Varying a nanobody against a maleylpyruvate isomerase family protein

The target is a maleylpyruvate isomerase family protein from the Terrabacteria group.

Target sequence: MSEQSSEIERNRAELKRMRAIVTRLDDEELSRPVNESWTVAGVLAHVAFWDGRALFLVEKLVRGEPLSPSDEEPEDVDWINDATRPLIHAIPPRRAADLALSLAEAVDERLASLKPELVRKTWPSDPTSPVNASRAEHRGEHLDEIEASLRN

Starting nanobody, numbered sequentially along the chain: QVQLVESGGGLVQAGGSLRLSCAASGSLYRIIAMGWYRQAPGKERELVAAITSGGSTHYADSVKGRFTISRDNAKNTVYLQMNSLKPEDTAVYYCNFVTYGSERGYGERSRYWGKGTPVTVSS

Predicted starting complex, target first:
């Protein structure tokens, strides 16, 4: 089993998990705080934001467009998350959850369809690539956080 | 603020060796990769070598067999052993670290760059 197949399987597992959680939660639960800064819906839209960035970059790769300096990983991701947080929390909670699912589905489909030559141009196969094929870890960490917050 | 500090550069004759090191001046959350890039005057910055937290290494074709990347995880330090140096290796060498997430529990990948250390290989 190739490293590519493992990444695809892990991405799909966490997407399936995310869909199950989103389907179970009602609007009140989606509005609950996860921590001092984010609601459940806020965390889901935050996941959508980063899956959307990954989708944009993988689509550039598929089109054969050269990556530019602005495509590189930011030096400090916290300021981006801080800047997006008020916009994210303005999204209606159910809409935020739907966006998390739709963007995760879109990026997972594009990643799963990559030819082997393009897979070698994505992280983690290429440690210099800003195109992150490993979506599962980010989703999994945030889904763990959501589930933990709802048990309280 | 975290700073990456390179050392070990300088002037060396062709055929010689240098060892570069790069350390973070603070705590970085979850380092997942470290690497060395170089930039010669008038050229774009290019990958020289990278090492992942799992120990996998990657090298540019132009340096394979001559350069070795290694790390000391306890010190958050990456090294580049450069042997059989050629004038074509003359460049400013930059380290970088890639991290995942943040101490606040949120994020994706971040990439930190050093300020660079010049290497000159004379013929």
């Amino acid at each position: 089993m190739s490293e590519q197949s493992s990444e695809i399987e892990r991405n799909r597992a966490e997407l399936k998990r995310m869909r199950a959680i989103v389907t179970r939660l009602d609007d009140e639960e989606l509005s609950r705080p996860v921590n001092e800064s984010w609601t459940v819906a806020g965390v889901l839209a935050h996941v959508a934001f980063w899956d959307g960035r990954a989708l944009f970059l993988v689509e550039k790769l598929v089109r054969g467009e050269p990556l530019s300096p602005s495509d590189e990983e930011p030096e400090d991701v916290d300021w981006i998350n801080d800047a997006t947080r008020p916009l994210i929390h303005a999204i209606p909670p159910r809409r935020a959850a739907d966006l998390a699912l739709s963007l995760a589905e879109a990026v997972d489909e594009r990643l799963a369809s990559l030819k082997p030559e393009l897979v070698r141009k994505t992280w983690p196969s290429d440690p210099t690539s800003p195109v992150n094929a490993s979506r599962a870890e980010h989703r999994g960490e945030h889904l763990d956080e959501i589930e933990a917050s709802l048990r309280n | 603020q975290v700073q990456l500090v390179e050392s070990g550069g300088g002037l060396v004759q062709a055929g010689g060796s240098l060892r570069l090191s790069c350390a973070a001046s603070g705590s970085l959350y979850r380092i997942i990769a470290m690497g060395w890039y170089r930039q010669a005057p008038g050229k774009e910055r290019e990958l020289v070598a990278a090492i992942t937290s799992g120990g996998s290494t990657h090298y540019a074709d132009s340096v394979k067999g001559r350069f070795t990347i290694s790390r000391d995880n306890a010190k958050n330090t990456v090294y580049l052993q450069m042997n059989s140096l050629k004038p074509e290796d003359t460049a400013v060498y930059y380290c970088n670290f890639v991290t995942y997430g943040s101490e606040r529990g949120y994020g994706e990948r971040s990439r930190y760059w050093g300020k660079g250390t010049p290497v000159t290989v004379s013929s």

Every structure and effect described here comes from prediction, and no binding has been measured.

The first variant changes S to T at position 56, R to D at 104 and Y to R at 106. In CDR3, R104 forms salt bridges with target D78 and D82, while Y106 lies against target W38, V43, H46 and H142 and hydrogen-bonds to N35 and E145. S56 in CDR2 has no lasting contact. Predicted affinity is essentially unchanged, and the starting design stays the baseline. R106 gains a salt bridge to target E145, but D104 faces like charges, so a gain and a loss may cancel.

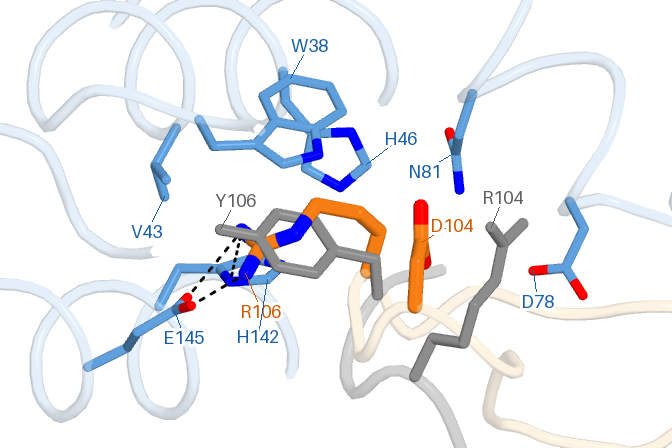
Y to R at 106 and R to D at 104 near target W38, D78 and E145, with old side chains gray, new ones orange and target residues blue. Throughout, dashed lines are the polar contacts of just the one model drawn; the discussion ignores those that don't recur across predictions.

Next come S to D at 102, G to S at 107 and R to Y at 111. S102 hydrogen-bonds to target D78, the G107 backbone to target H138, and R111 pairs with target E73. Computed binding goes down sharply, with no reliable placement of the nanobody. Adding an acid and removing a base against acidic partners is a plausible cause.

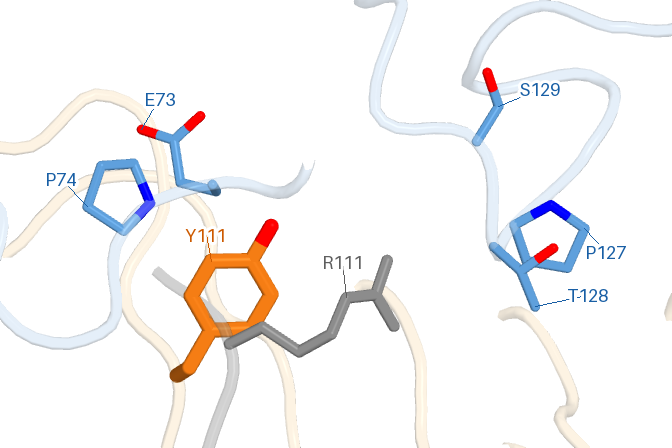
R to Y at 111, with target E73, P74 and T128.

Another variant combines R to K at 104, Y to I at 106 and E to Y at 108. The first two positions hold the contacts around target D78 and W38; E108 touches target W50 and bonds to N132 and R135. Predicted binding is much weaker. The complex is too uncertain to show which change is responsible.

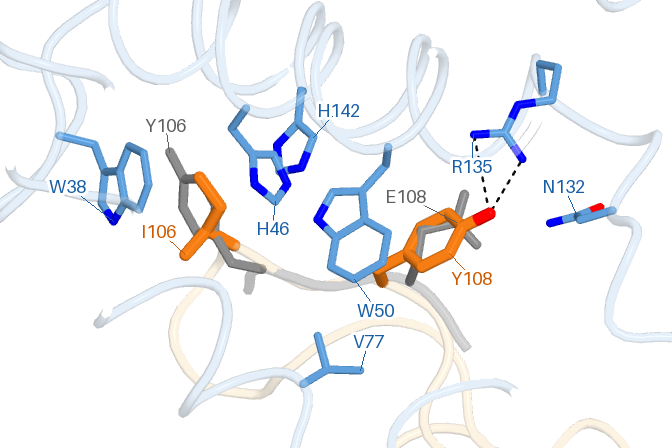
Y to I at 106 and E to Y at 108, with target W38, H46, W50 and R135.

Now R goes to V at 30, Y to F at 106, R to I at 109 and Y to W at 112. R30 in CDR1 pairs with target E137 and E141, Y106 bonds to target E145, R109 pairs with target E73, and Y112 rests on target E75. Predicted affinity decreases steeply, and no dependable pose emerges. Stripping several polar partners from the target's glutamates probably costs too much.

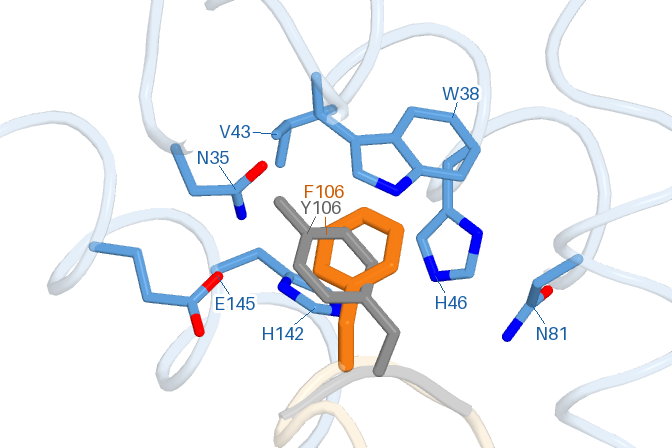
Y to F at 106, with target N35, W38 and E145.

The following variant has I to F at 32 and G to S at 107. I32 in CDR1 leans on target W123, and G107 bonds through its backbone to target H138. It is predicted to bind far more weakly, again without a trustworthy pose. The bulkier F32 might crowd the tryptophan, but neither change is tested alone.

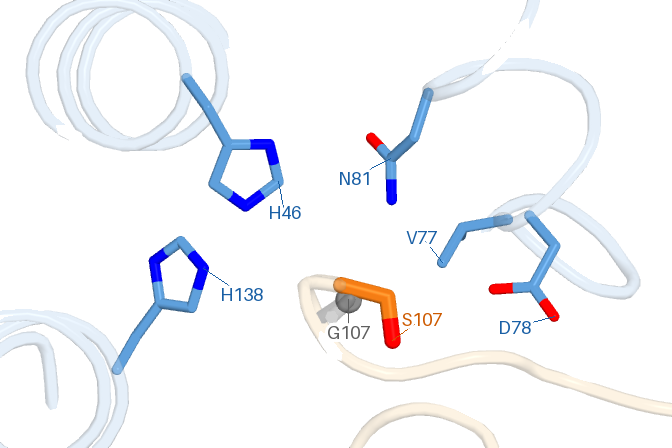
G to S at 107, with target H46, D78 and H138.

Then come A to V at 33, V to I at 98, Y to R at 106 and Y to F at 112. A33 touches target W123, V98 has no stable partner, Y106 sits by target W38 and H46, and Y112 bonds to the backbone of target E75. Computed binding goes up, and all four changes enter the baseline. V33 meets target P127, I98 grazes it, and F112 still covers target E75. R106 keeps the aromatic neighbors, bonds to target N81 and H142, and pairs with E145. Its long stem and charged tip seem suited to this site, though the credit is shared.

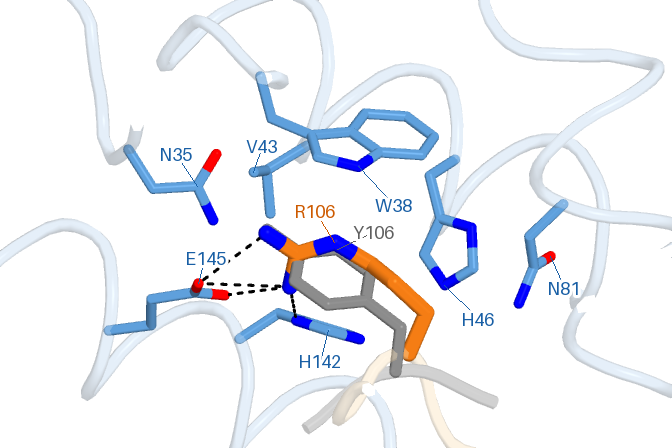
Y to R at 106, with target W38, H46, N81, H142 and E145.

On this baseline, R goes to G at 104 and G to L at 105. R104 bridges target D78 and D82, while G105 only brushes target H142. The pair is expected to reduce affinity and is dropped. G104 contacts nothing, and L105 takes up target W38 and H46 as the binder's R106 loses them. The leucine appears to displace a useful neighbor while the salt bridges go unreplaced.

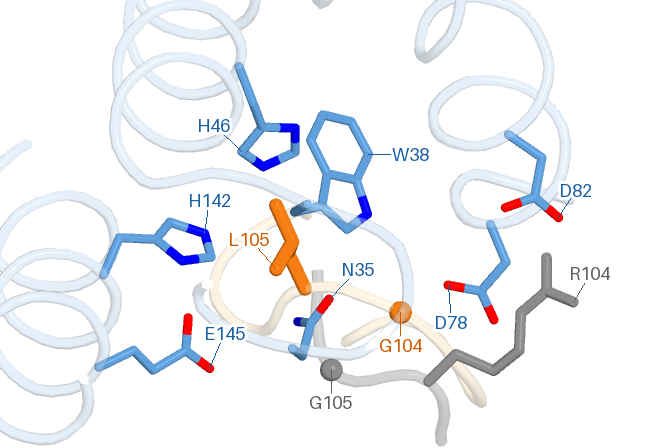
G to L at 105 and R to G at 104, with target W38, H46, D78 and D82.

The next pair is I to L at 32 and S to Y at 110. Both old residues make only glancing contact, I32 with target W123 and S110 with the target stretch from E73 to V77. Predicted affinity falls a long way. Yet L32 settles against target W123, and Y110 reaches target D76 and V77 and bonds to D78. These contacts do not explain the loss, although position 110 may favor something small.

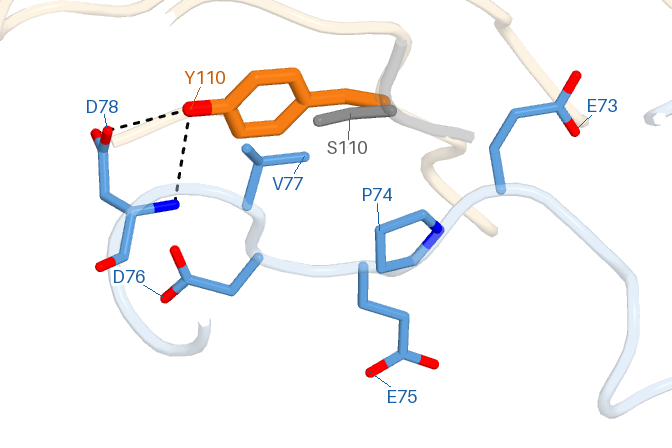
S to Y at 110, with target D76, V77 and D78.

A further variant carries R to S at 30, R to F at 106, E to D at 108 and F to Y at 112. R30 pairs with target E137 and E141, R106 with target E145, and E108 with target R135; F112 covers target E75. Predicted binding is far weaker. D108 keeps its salt bridge and Y112 moves to target D76, but S30 loses contact, and F106 fits among the target's aromatics without engaging E145. The missing positive charges are the likeliest cause.

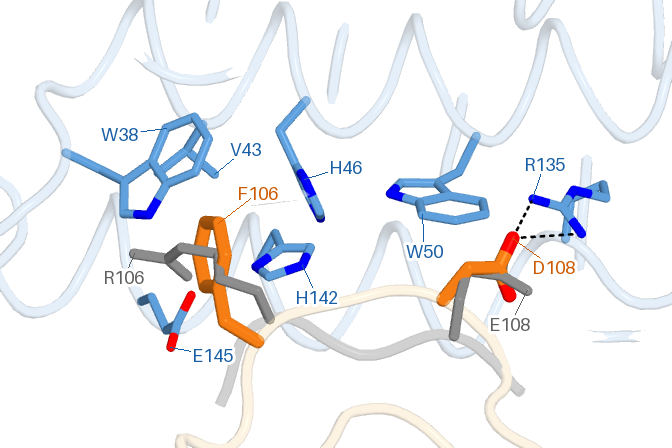
R to F at 106 and E to D at 108, with target W38, W50, R135 and E145.

In CDR2, G becomes S at 54 and H becomes K at 58. G54 is not in steady contact, and H58 rests on target P127. This variant is predicted to bind more tightly and becomes the baseline. K58 retains the proline contact, adding a salt bridge to target D126 and a hydrogen bond to T128, and the binder's T52 now meets that proline too. With S54 still untouched by the target, the lysine's reach and charge are the probable reason.

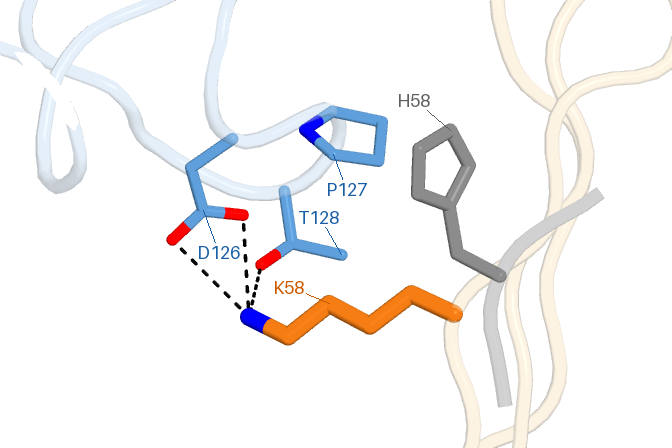
H to K at 58, with target D126, P127 and T128.

Next are I to V at 32, K to T at 58 and Y to R at 100. I32 touches target W123, K58 holds the target's D126 loop, and Y100 lies on target E137 and bonds to E141. Computed binding goes down, so the baseline stands. R100 forms salt bridges with both glutamates, but V32 loses the tryptophan and T58 merely skims target P127. The new charge pairs apparently cannot make up for the shorter side chains.

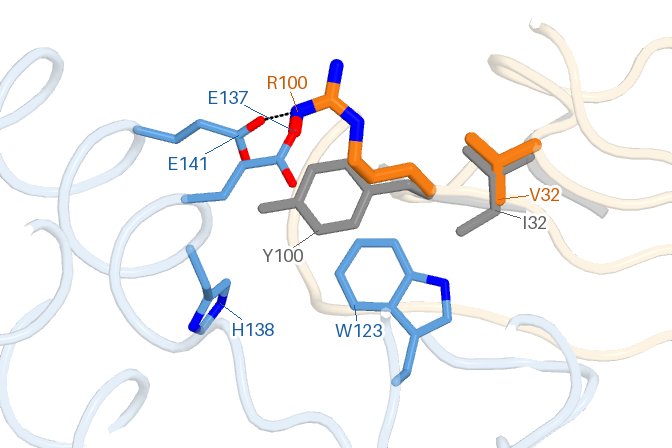
Y to R at 100 and I to V at 32, with target W123, E137 and E141.

Another variant brings I to R at 98, S to R at 102 and E to A at 108. I98 touches target E73, S102 bonds to target D78, and E108 lies by target W50 and pairs with R135. Predicted affinity decreases greatly. R98 pairs with target E73, but the pose shifts, R102 hardly reaches target D78, and A108 has no salt bridge. Positive charge alone seems insufficient, perhaps because these long side chains disturb the fit of CDR3.

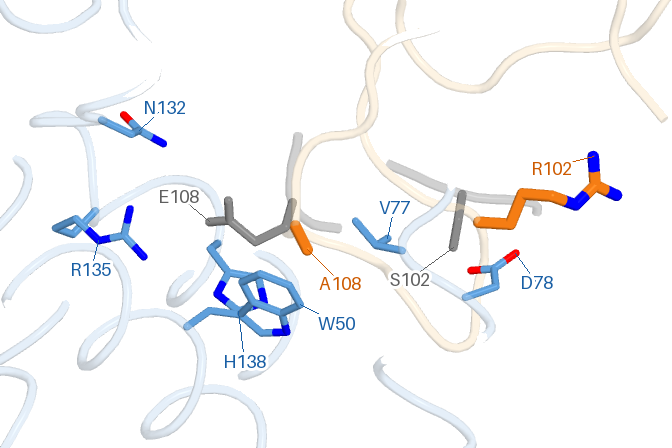
E to A at 108 and S to R at 102, with target W50, D78 and R135.

Then I goes to L at 32, S to T at 56 and G to S at 107. I32 contacts target W123, S56 has no regular partner, and G107 bonds to target H138. The combination is expected to enhance affinity, and all three are carried forward. S107 keeps the backbone bond and adds a hydrogen bond to target E141, which may explain the gain, since L32 only grazes the target and T56 stays clear. The binder's E108 loses its salt bridge. L32 and S107 both appeared in much weaker predictions earlier, so their effects probably depend on the accompanying changes.

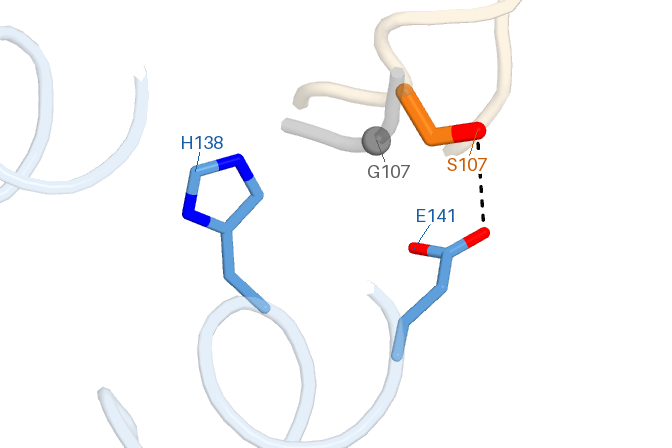
G to S at 107, with target H138 and E141.

The next variant changes E to N at 103, R to Y at 106, E to F at 108 and S to I at 110. E103 bonds through its backbone to target D78 despite their like charges, R106 pairs with target E145, E108 touches target W50 and V77, and S110 lightly meets V77. Computed binding drops heavily. N103 bonds to target D78, and F108 and I110 add nonpolar contact, but Y106 lacks the arginine's salt bridge and its contacts with target W38 and H46. Extra bulk may be rearranging the loop.

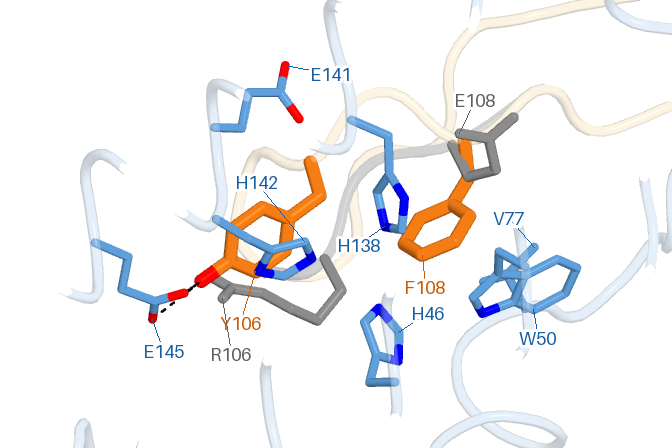
R to Y at 106 and E to F at 108 near target H46, W50 and E145, with the old binder laid onto the new pose.

Now V becomes I at 33 and R becomes N at 109. V33 rests on target P127, while R109 spans target E73, W123 and N132, pairing with the glutamate. Predicted binding is much weaker, and the nanobody cannot be placed with confidence. Both replacements of R109 have ended this way, suggesting that its length and charge matter, though neither was made alone.

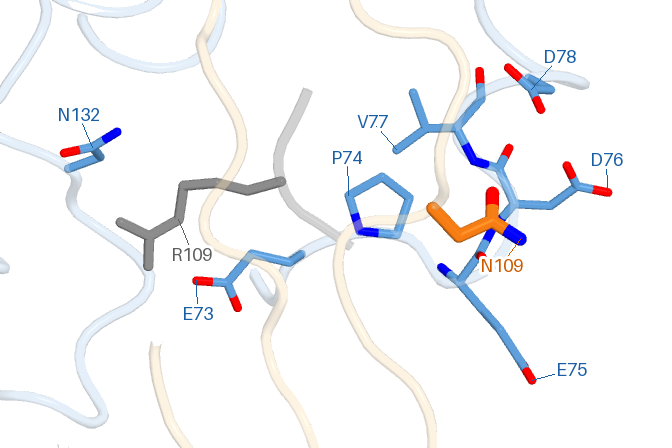
R to N at 109 near target E73 and N132, with the variant laid onto the earlier design's pose.

Another set is R to S at 30, Y to F at 100, R to S at 104 and R to F at 106. These binder residues bond to target E137, E141, D82 and E145, respectively. Predicted affinity decreases markedly. S104 bonds to target D78 and both phenylalanines find surfaces to lie on, but those original polar links are gone. Nonpolar contact seems a poor substitute beside so many carboxylates.

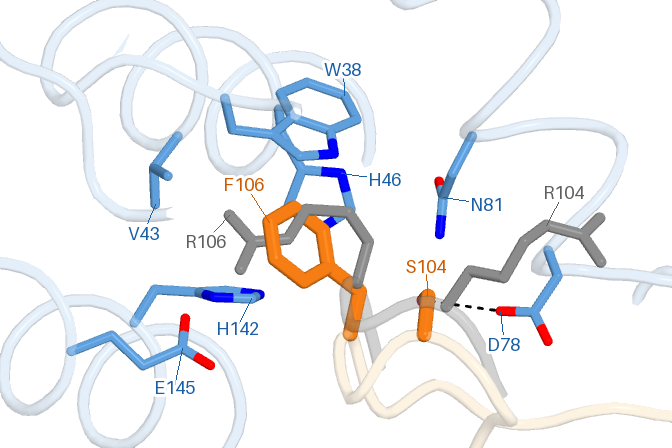
R to F at 106 and R to S at 104, with target W38, H46, D78 and E145.

A further variant has K to H at 58, R to W at 106, S to G at 107 and F to Y at 112. K58 pairs with target D126, R106 pairs with target E145, S107 bonds to target E141, and F112 covers target E75. It is predicted to bind more weakly and is not kept. W106 nestles among the target's aromatics and Y112 regains its bond to the target backbone, but the links to D126, E141 and E145 disappear, which probably outweighs those gains.

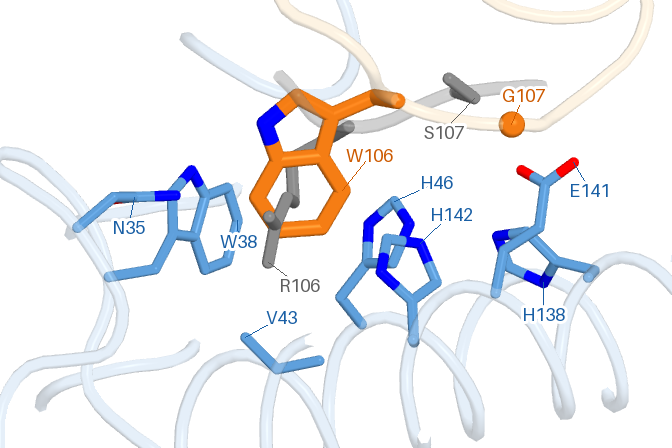
R to W at 106 and S to G at 107, with target W38, H46, E141 and H142.

The best design is therefore the standing baseline, with L32, V33, S54, T56, K58, I98, R106, S107 and F112. Its predicted binding is far stronger than that of the start, and its interface is modelled with confidence.

Final sequence: QVQLVESGGGLVQAGGSLRLSCAASGSLYRILVMGWYRQAPGKERELVAAITSSGTTKYADSVKGRFTISRDNAKNTVYLQMNSLKPEDTAVYYCNFITYGSERGRSERSRFWGKGTPVTVSS

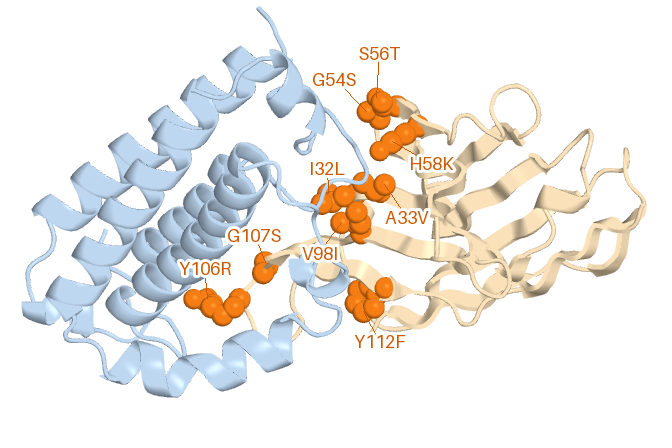
The final complex, with the target pale blue, the binder pale orange and side chains that differ from the start as orange spheres.

The predictions favor a binder that meets this acidic surface with well-placed positive charges, mostly from CDR3: R104 at target D78 and D82, R106 at E145, R109 at E73, and R111 at E72 and E73. Outside that loop, R30 pairs with target E137 and K58 with target D126. They also favor hydrogen-bonding side chains, with Y100 and S107 at target E141 and a small S102 at target D78, and modest nonpolar residues at 33 and 98, against target P127 and E73.

The same predictions argue against trading the arginines for neutral residues, even aromatic ones that fit the site around target W38, and against shortening K58 or adding bulk at 102, 105, 108 or 110. Since changes always came in groups, these preferences are inferred from combinations.